The target was lipoate--protein ligase, with this sequence: MRDGRNIYKAQKLIKVKVKYDDRIREIEINGDFFLHPEESIADLERMLVGVETNKEKIRQKVKEFLSSGVEAFGFDAETMSEAIIGAIKVD

The starting nanobody, numbered sequentially along its chain, was: QVQLVESGGGLVQAGGSLRLSCAASGFIFSDYVMAWFRRAPGKEREFVAAIYSDDGIIFYTDSVKGRFTISRDHAKNTVSLQMNSLRPEDTAVYYCAARESGPDNRGIFRYWGQGTRVTVSA

The two are predicted to dock like this:
């Protein structure tokens, strides 16, 4: 199990902390972006647990989240997935 | 002791305009987000518009784009919402809200005004 972190500049800043192996085991996402409902960030964090540590798998999960009726400003599926994968190292 | 005071609400006919103001005082942080939310009768609070103090970036919910304009007067620490082409579904109590901006935020607005009522009649 590894720890990773990243700060990524989408339209707004995204800060990621992740614990992972071949899959995301824990993830925390903070930043200067805006969500409504505001608490929906916890839903994205939950949805990402168990996802493979692969950019396209992560991007697709974020896309799924963004399609659920949540309003998101300051990032999209591409930039959020870049922020998350940037916290993950491949040996 | 951050305080937010809204004004400008009232009764207006559909197609009309109103301008809301929010006077802010007591901020202890240099970078902030100010926003308008609204609560219609029997509904949950919803986001309307937000403006960031540091770079001036503005976000709107889709249903108000092209009709509402958020603006900020830095000298008076006032945020305004110009509401044009009003519809009956815009009827709500409008709340001004604020939070500190920065990478450690989770987007929760900590400071809220009491609200100003807007009624749009058919």

Nothing was measured at the bench: all structures and effects on binding were computed predictions.

The first mutant carried D104E and R106S in the binder's CDR3 loop. D104 had formed a salt bridge with target K15, while R106 had hydrogen-bonded to the target's I29 backbone and N30, leaned on I41 and paired with E45. The change was predicted to be damaging. E104 kept its salt bridge, but S106 made no lasting contact, so losing the long, positive side chain was the likelier cause.

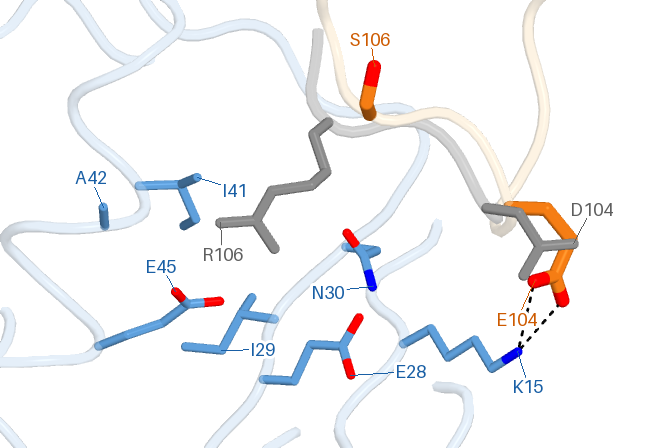
D104E and R106S near target K15, I29, N30, I41 and E45, with old side chains gray, new ones orange and target residues blue. In every panel, a dashed line is a polar contact in that particular model; the discussion ignores those that don't recur across predictions.

Next came P103Y, D104W and N105L. P103 had rested on target L13, D104 had paired with target K15, and the backbones of P103 and N105 had bonded to that of target G31. The prediction was deleterious. All three new residues merely grazed the target, and R106 lost its bond to target I29, suggesting that the added bulk displaced the loop.

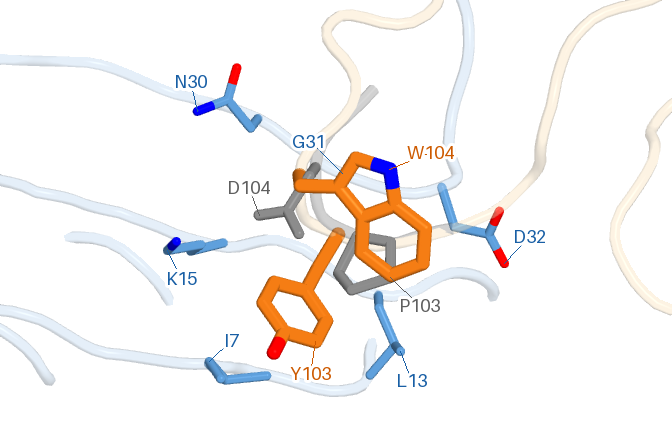
P103Y and D104W beside target L13, K15, N30 and G31.

Y52F and F59P altered CDR2. Y52 had lain against target K12 and D32, hydrogen-bonding to the latter's backbone, and F59 against target Q11 and F73. This pair was predicted to be severely damaging, and no reliable complex emerged. Phenylalanine lacks tyrosine's hydroxyl and proline can distort a strand, so either could have been responsible.

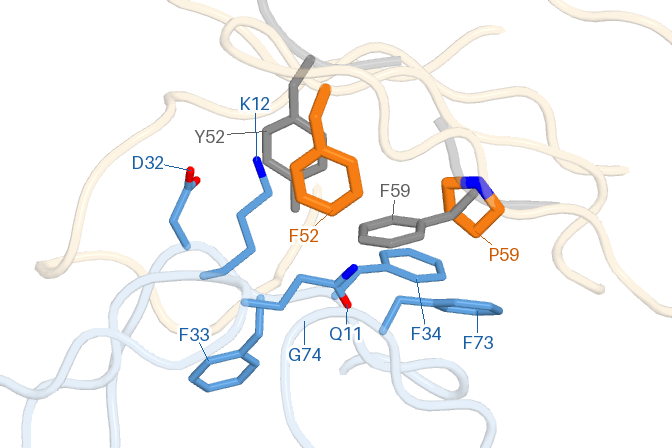
Y52F and F59P with target Q11, K12, D32 and F73.

N105G and R106K replaced the asparagine that bonded to target G31 and the arginine that reached target I29, N30, I41 and E45. They were predicted to be neutral, and the starting design remained the incumbent. G105 kept the backbone bond and added one to target N30, while K106 preserved the salt bridge and the bond to target I29. Another long, positive side chain apparently sufficed.

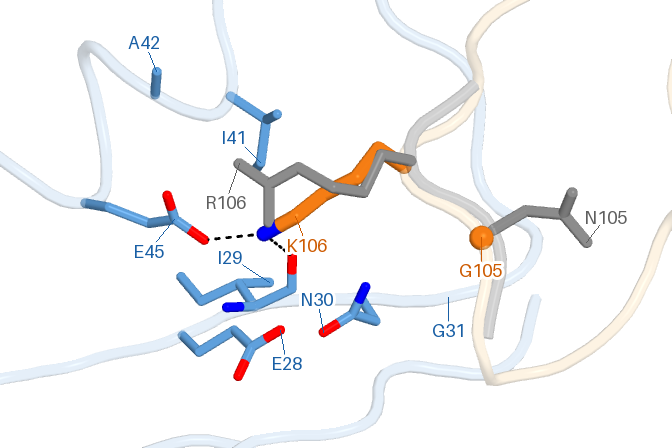
N105G and R106K among target I29, N30, G31, I41 and E45.

G102H and P103N changed a glycine whose backbone bonded to target D32 and the proline touching target L13 and G31. The mutant was predicted to be deleterious. N103 retained proline's contacts, but H102 lost the bond, perhaps because this turn needed glycine's flexibility.

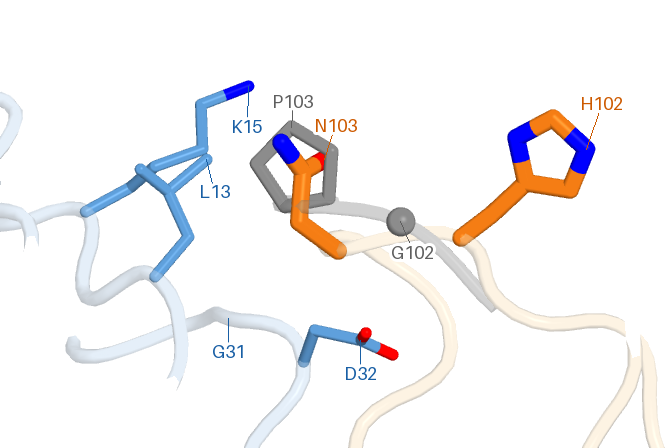
G102H and P103N against target L13, G31 and D32.

Another mutant combined Y52F, F59M and S101N. The aromatic residues had contacted the target's Q11, K12, D32 and F73, whereas S101 had only brushed its D32. The predicted effect was strongly deleterious. The binder could not be placed with confidence, and with positions 52 and 59 again changing together, their roles stayed entangled.

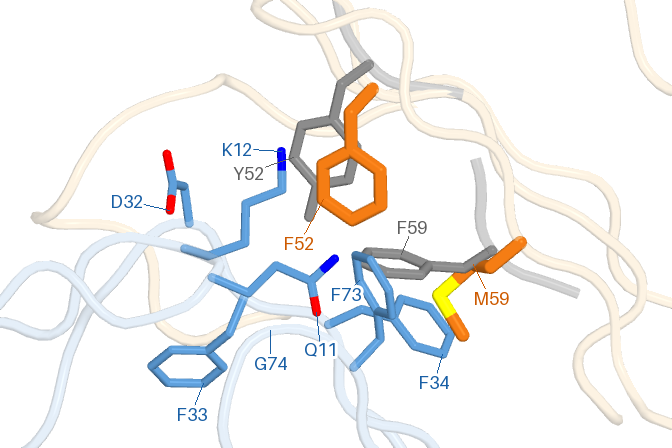
Y52F and F59M near target Q11, K12, D32 and F73.

F59L, G102F and N105Q replaced the ring on target Q11 and F73 and the residues whose backbones bonded to target D32 and G31. They were predicted to be highly damaging. No dependable pose was found; reduced packing in CDR2 or crowding in CDR3 might explain why.

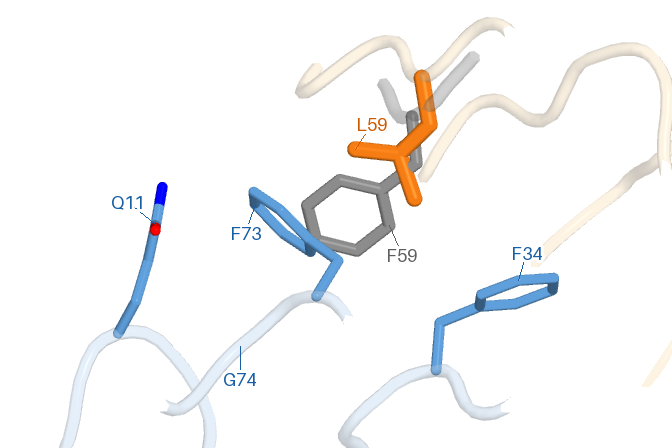
F59L with target Q11, F34 and F73.

S101L and N105T followed, where serine had skimmed target D32 and asparagine had paired backbones with target G31. The mutant was predicted to be advantageous and became the incumbent. L101 packed against target D32, and T105 added a bond from its hydroxyl to the target's G31 backbone. Target F34 also traded binder F37 for A50, Y52 and F59. Either mutation may have improved the fit.

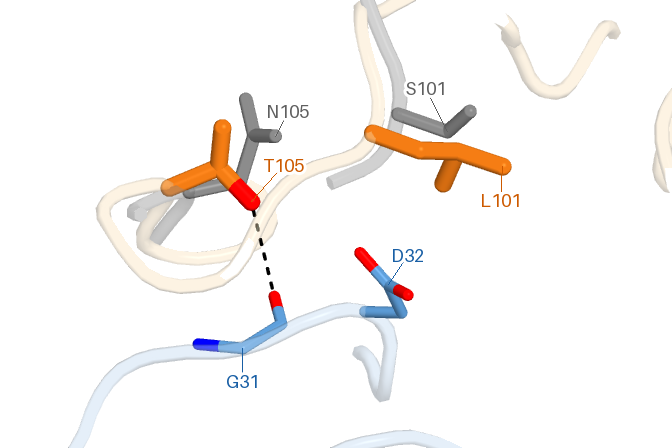
S101L and N105T beside target G31 and D32.

Onto that background went I57S, I108Y and the reversion T105N. I57 had touched target Q11 and K12, T105 had bonded to target G31, and I108 had lacked a stable partner. Predicted to be beneficial, this set was carried forward. S57 hydrogen-bonded to target K12, and Y108 lay against target E38 and E39. These gains plausibly outweighed losing threonine's extra bond.

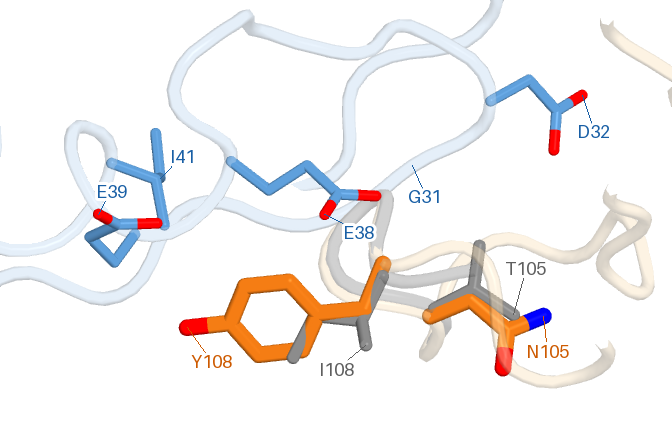
T105N and I108Y with target G31, E38, E39 and I41.

S57Y, G102Y and N105L altered residues hydrogen-bonded to target K12, D32 and G31, respectively. The combination was predicted to be severely deleterious. Without a trustworthy complex, crowding by the larger side chains remained only a guess.

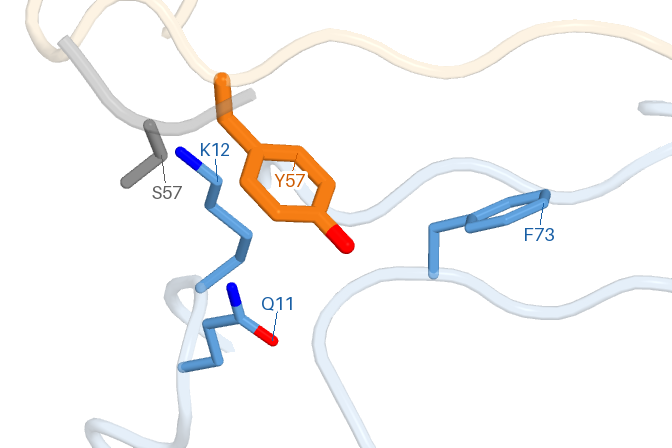
S57Y near target Q11, K12 and F73.

Y52W came with G107Q. Y52 had contacted target K12, D32 and F34, while G107 had lightly touched target G31, F33, F34 and E38. The pair was predicted to be tolerated, leaving the incumbent in place. W52 kept the bond to the target's D32 backbone and packed on its K12, F34 and F73, so tryptophan seemed able to stand in for tyrosine. Q107 bonded to target G31 and met target F33, E38 and I41, yet the mutant gained nothing overall.

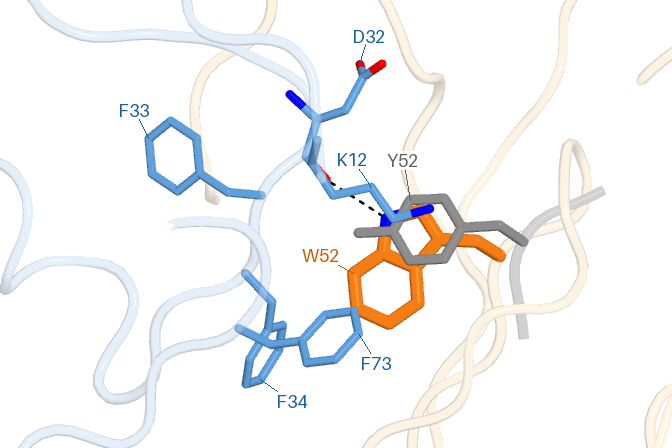
Y52W among target K12, D32, F34 and F73.

R99F and Y108I removed an arginine bonded to the target backbone from G31 to F33 and the tyrosine on target E38 and E39. This was predicted to be damaging. F99 rested on target F34 without those bonds, I108 scarcely reached target E38, and G102 and P103 lost contacts too. Both sides of the loop had probably loosened.

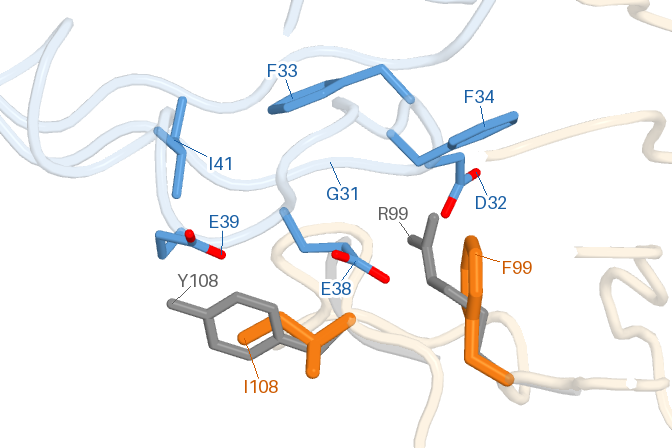
R99F and Y108I with target G31, D32, F33, F34, E38 and E39.

Y52D was then paired with G107Q, changing the ring on target K12, D32 and F34 and the glycine near target E38. The prediction was strongly deleterious, with no credible binding pose. Since G107Q had been tolerated alongside W52, aspartate was the likely culprit: it removed the ring and put negative charge near target D32.

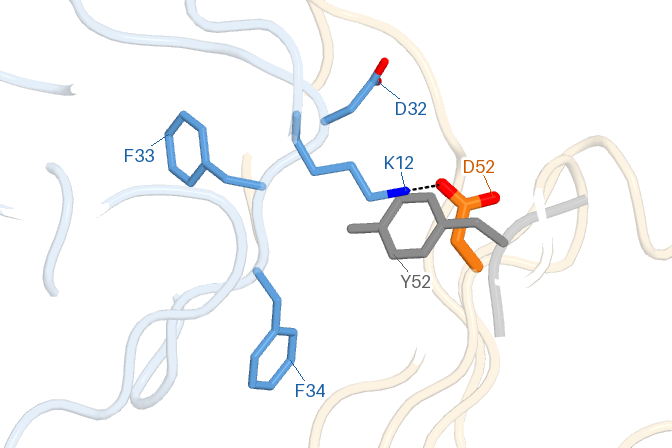
Y52D beside target K12, D32 and F34.

R99K and N105T both changed residues bonded to the target backbone, arginine from G31 to F33 and asparagine at G31. The mutant was predicted to be beneficial and took over as incumbent. K99 bonded to target G31 and packed on target F34, while T105 restored its extra bond. G107 gained a backbone bond with target L35, and Y108 shifted from target E39 to I41. A better-seated CDR3 may have offset the framework contacts that were lost.

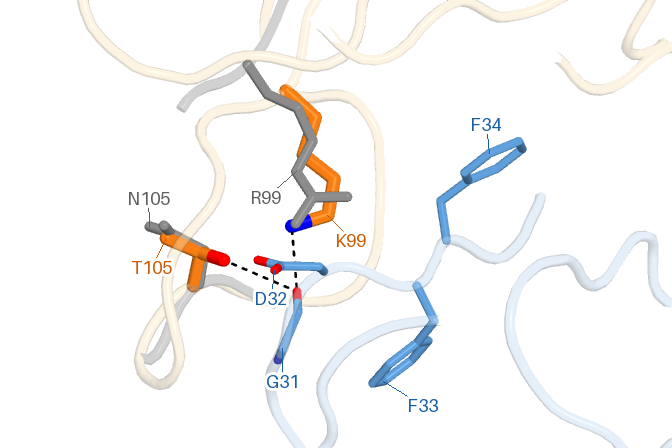
R99K and N105T along target G31, D32, F33 and F34.

P103H and F109L replaced the proline on target L13 and K15 and a ring on target F34. They were predicted to be deleterious. L109 still touched that partner, but H103 made only glancing contact, pointing tentatively to the loss of proline's compact fit.

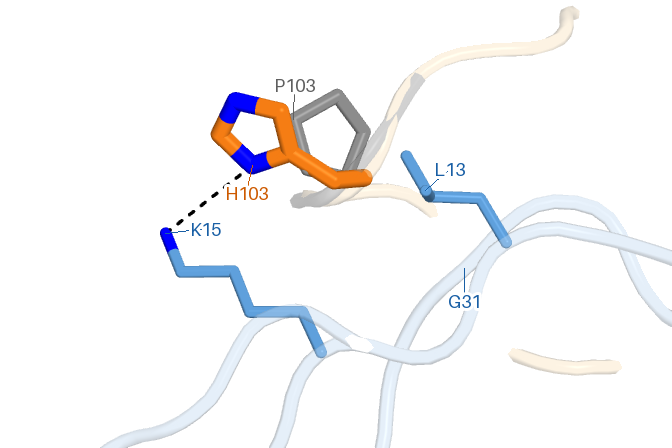
P103H near target L13, K15 and G31.

Y52M, P103H and G107L changed the tyrosine on target K12, D32 and F34, that same proline, and the glycine bonded to target L35. The predicted damage was large. In a shifted pose, M52 held only target K12 and L107 lost the backbone bond, although H103 found target K15, G31 and D32. Weakening both loops together probably explained the drop.

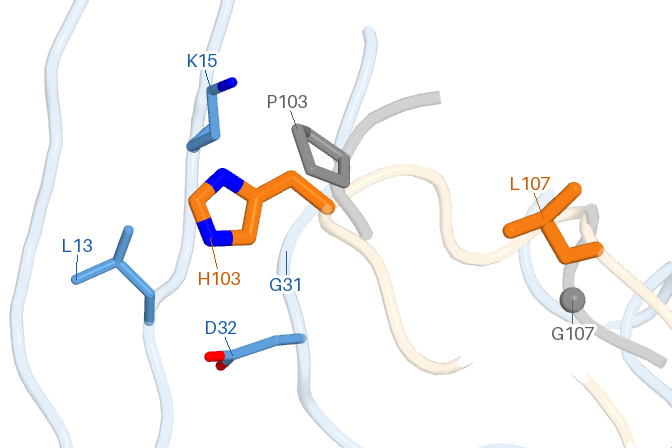
P103H and G107L with target L13, K15, G31 and D32, the old binder superimposed on the new pose.

G102R, T105V and G107Y replaced residues hydrogen-bonded to target D32, G31 and L35, respectively. This mutant was predicted to be highly deleterious. All those bonds disappeared, as did the one from K99 to target G31. Bulky replacements for the glycines likely lifted the loop, and valine lacked threonine's hydroxyl.

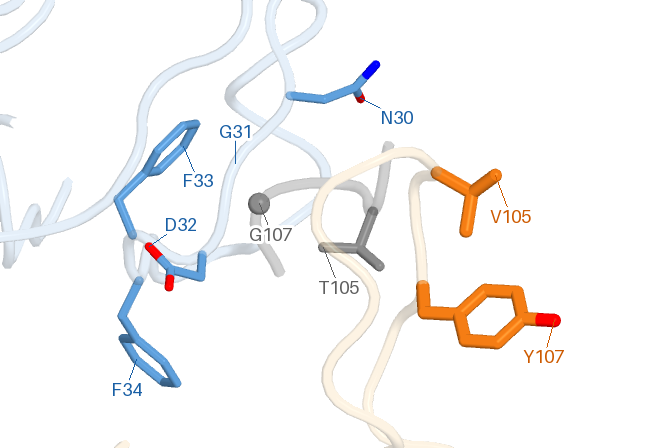
T105V and G107Y beside target N30, G31, D32 and F34.

The best design overall therefore carried I57S, R99K, S101L, N105T and I108Y. Together they were predicted to be strongly advantageous over the start, with a confidently modelled interface. Its sequence was: QVQLVESGGGLVQAGGSLRLSCAASGFIFSDYVMAWFRRAPGKEREFVAAIYSDDGSIFYTDSVKGRFTISRDHAKNTVSLQMNSLRPEDTAVYYCAAKELGPDTRGYFRYWGQGTRVTVSA

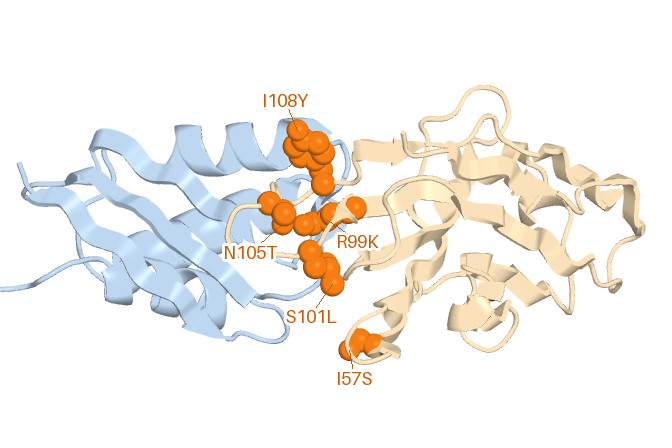
The whole final complex, with the target pale blue, the binder pale orange and side chains that differ from the start as orange spheres.

So what did this target want? The predictions favored a CDR3 lying close along the target backbone from I29 to L35. That loop had lysine at 99, leucine at 101 and threonine at 105, with tyrosine at 108 against target E38 and I41, although none was tested alone. Its charges complemented the target's: an acid at 104 faced target K15, and arginine or lysine at 106 faced target E45. Outside that loop, the predictions favored an aromatic hydrogen-bond donor at 52, aspartate at 55 and serine at 57 for target K12, and phenylalanines at 47 and 59 around target F73.

They disfavored a short side chain at 106, a nonpolar ring at 99 and an acid at 52. Every mutant that replaced binder F59, G102 or P103 also fared worse, though always with accompanying mutations, so the modelled preference was to keep that ring and leave the glycine-proline turn compact.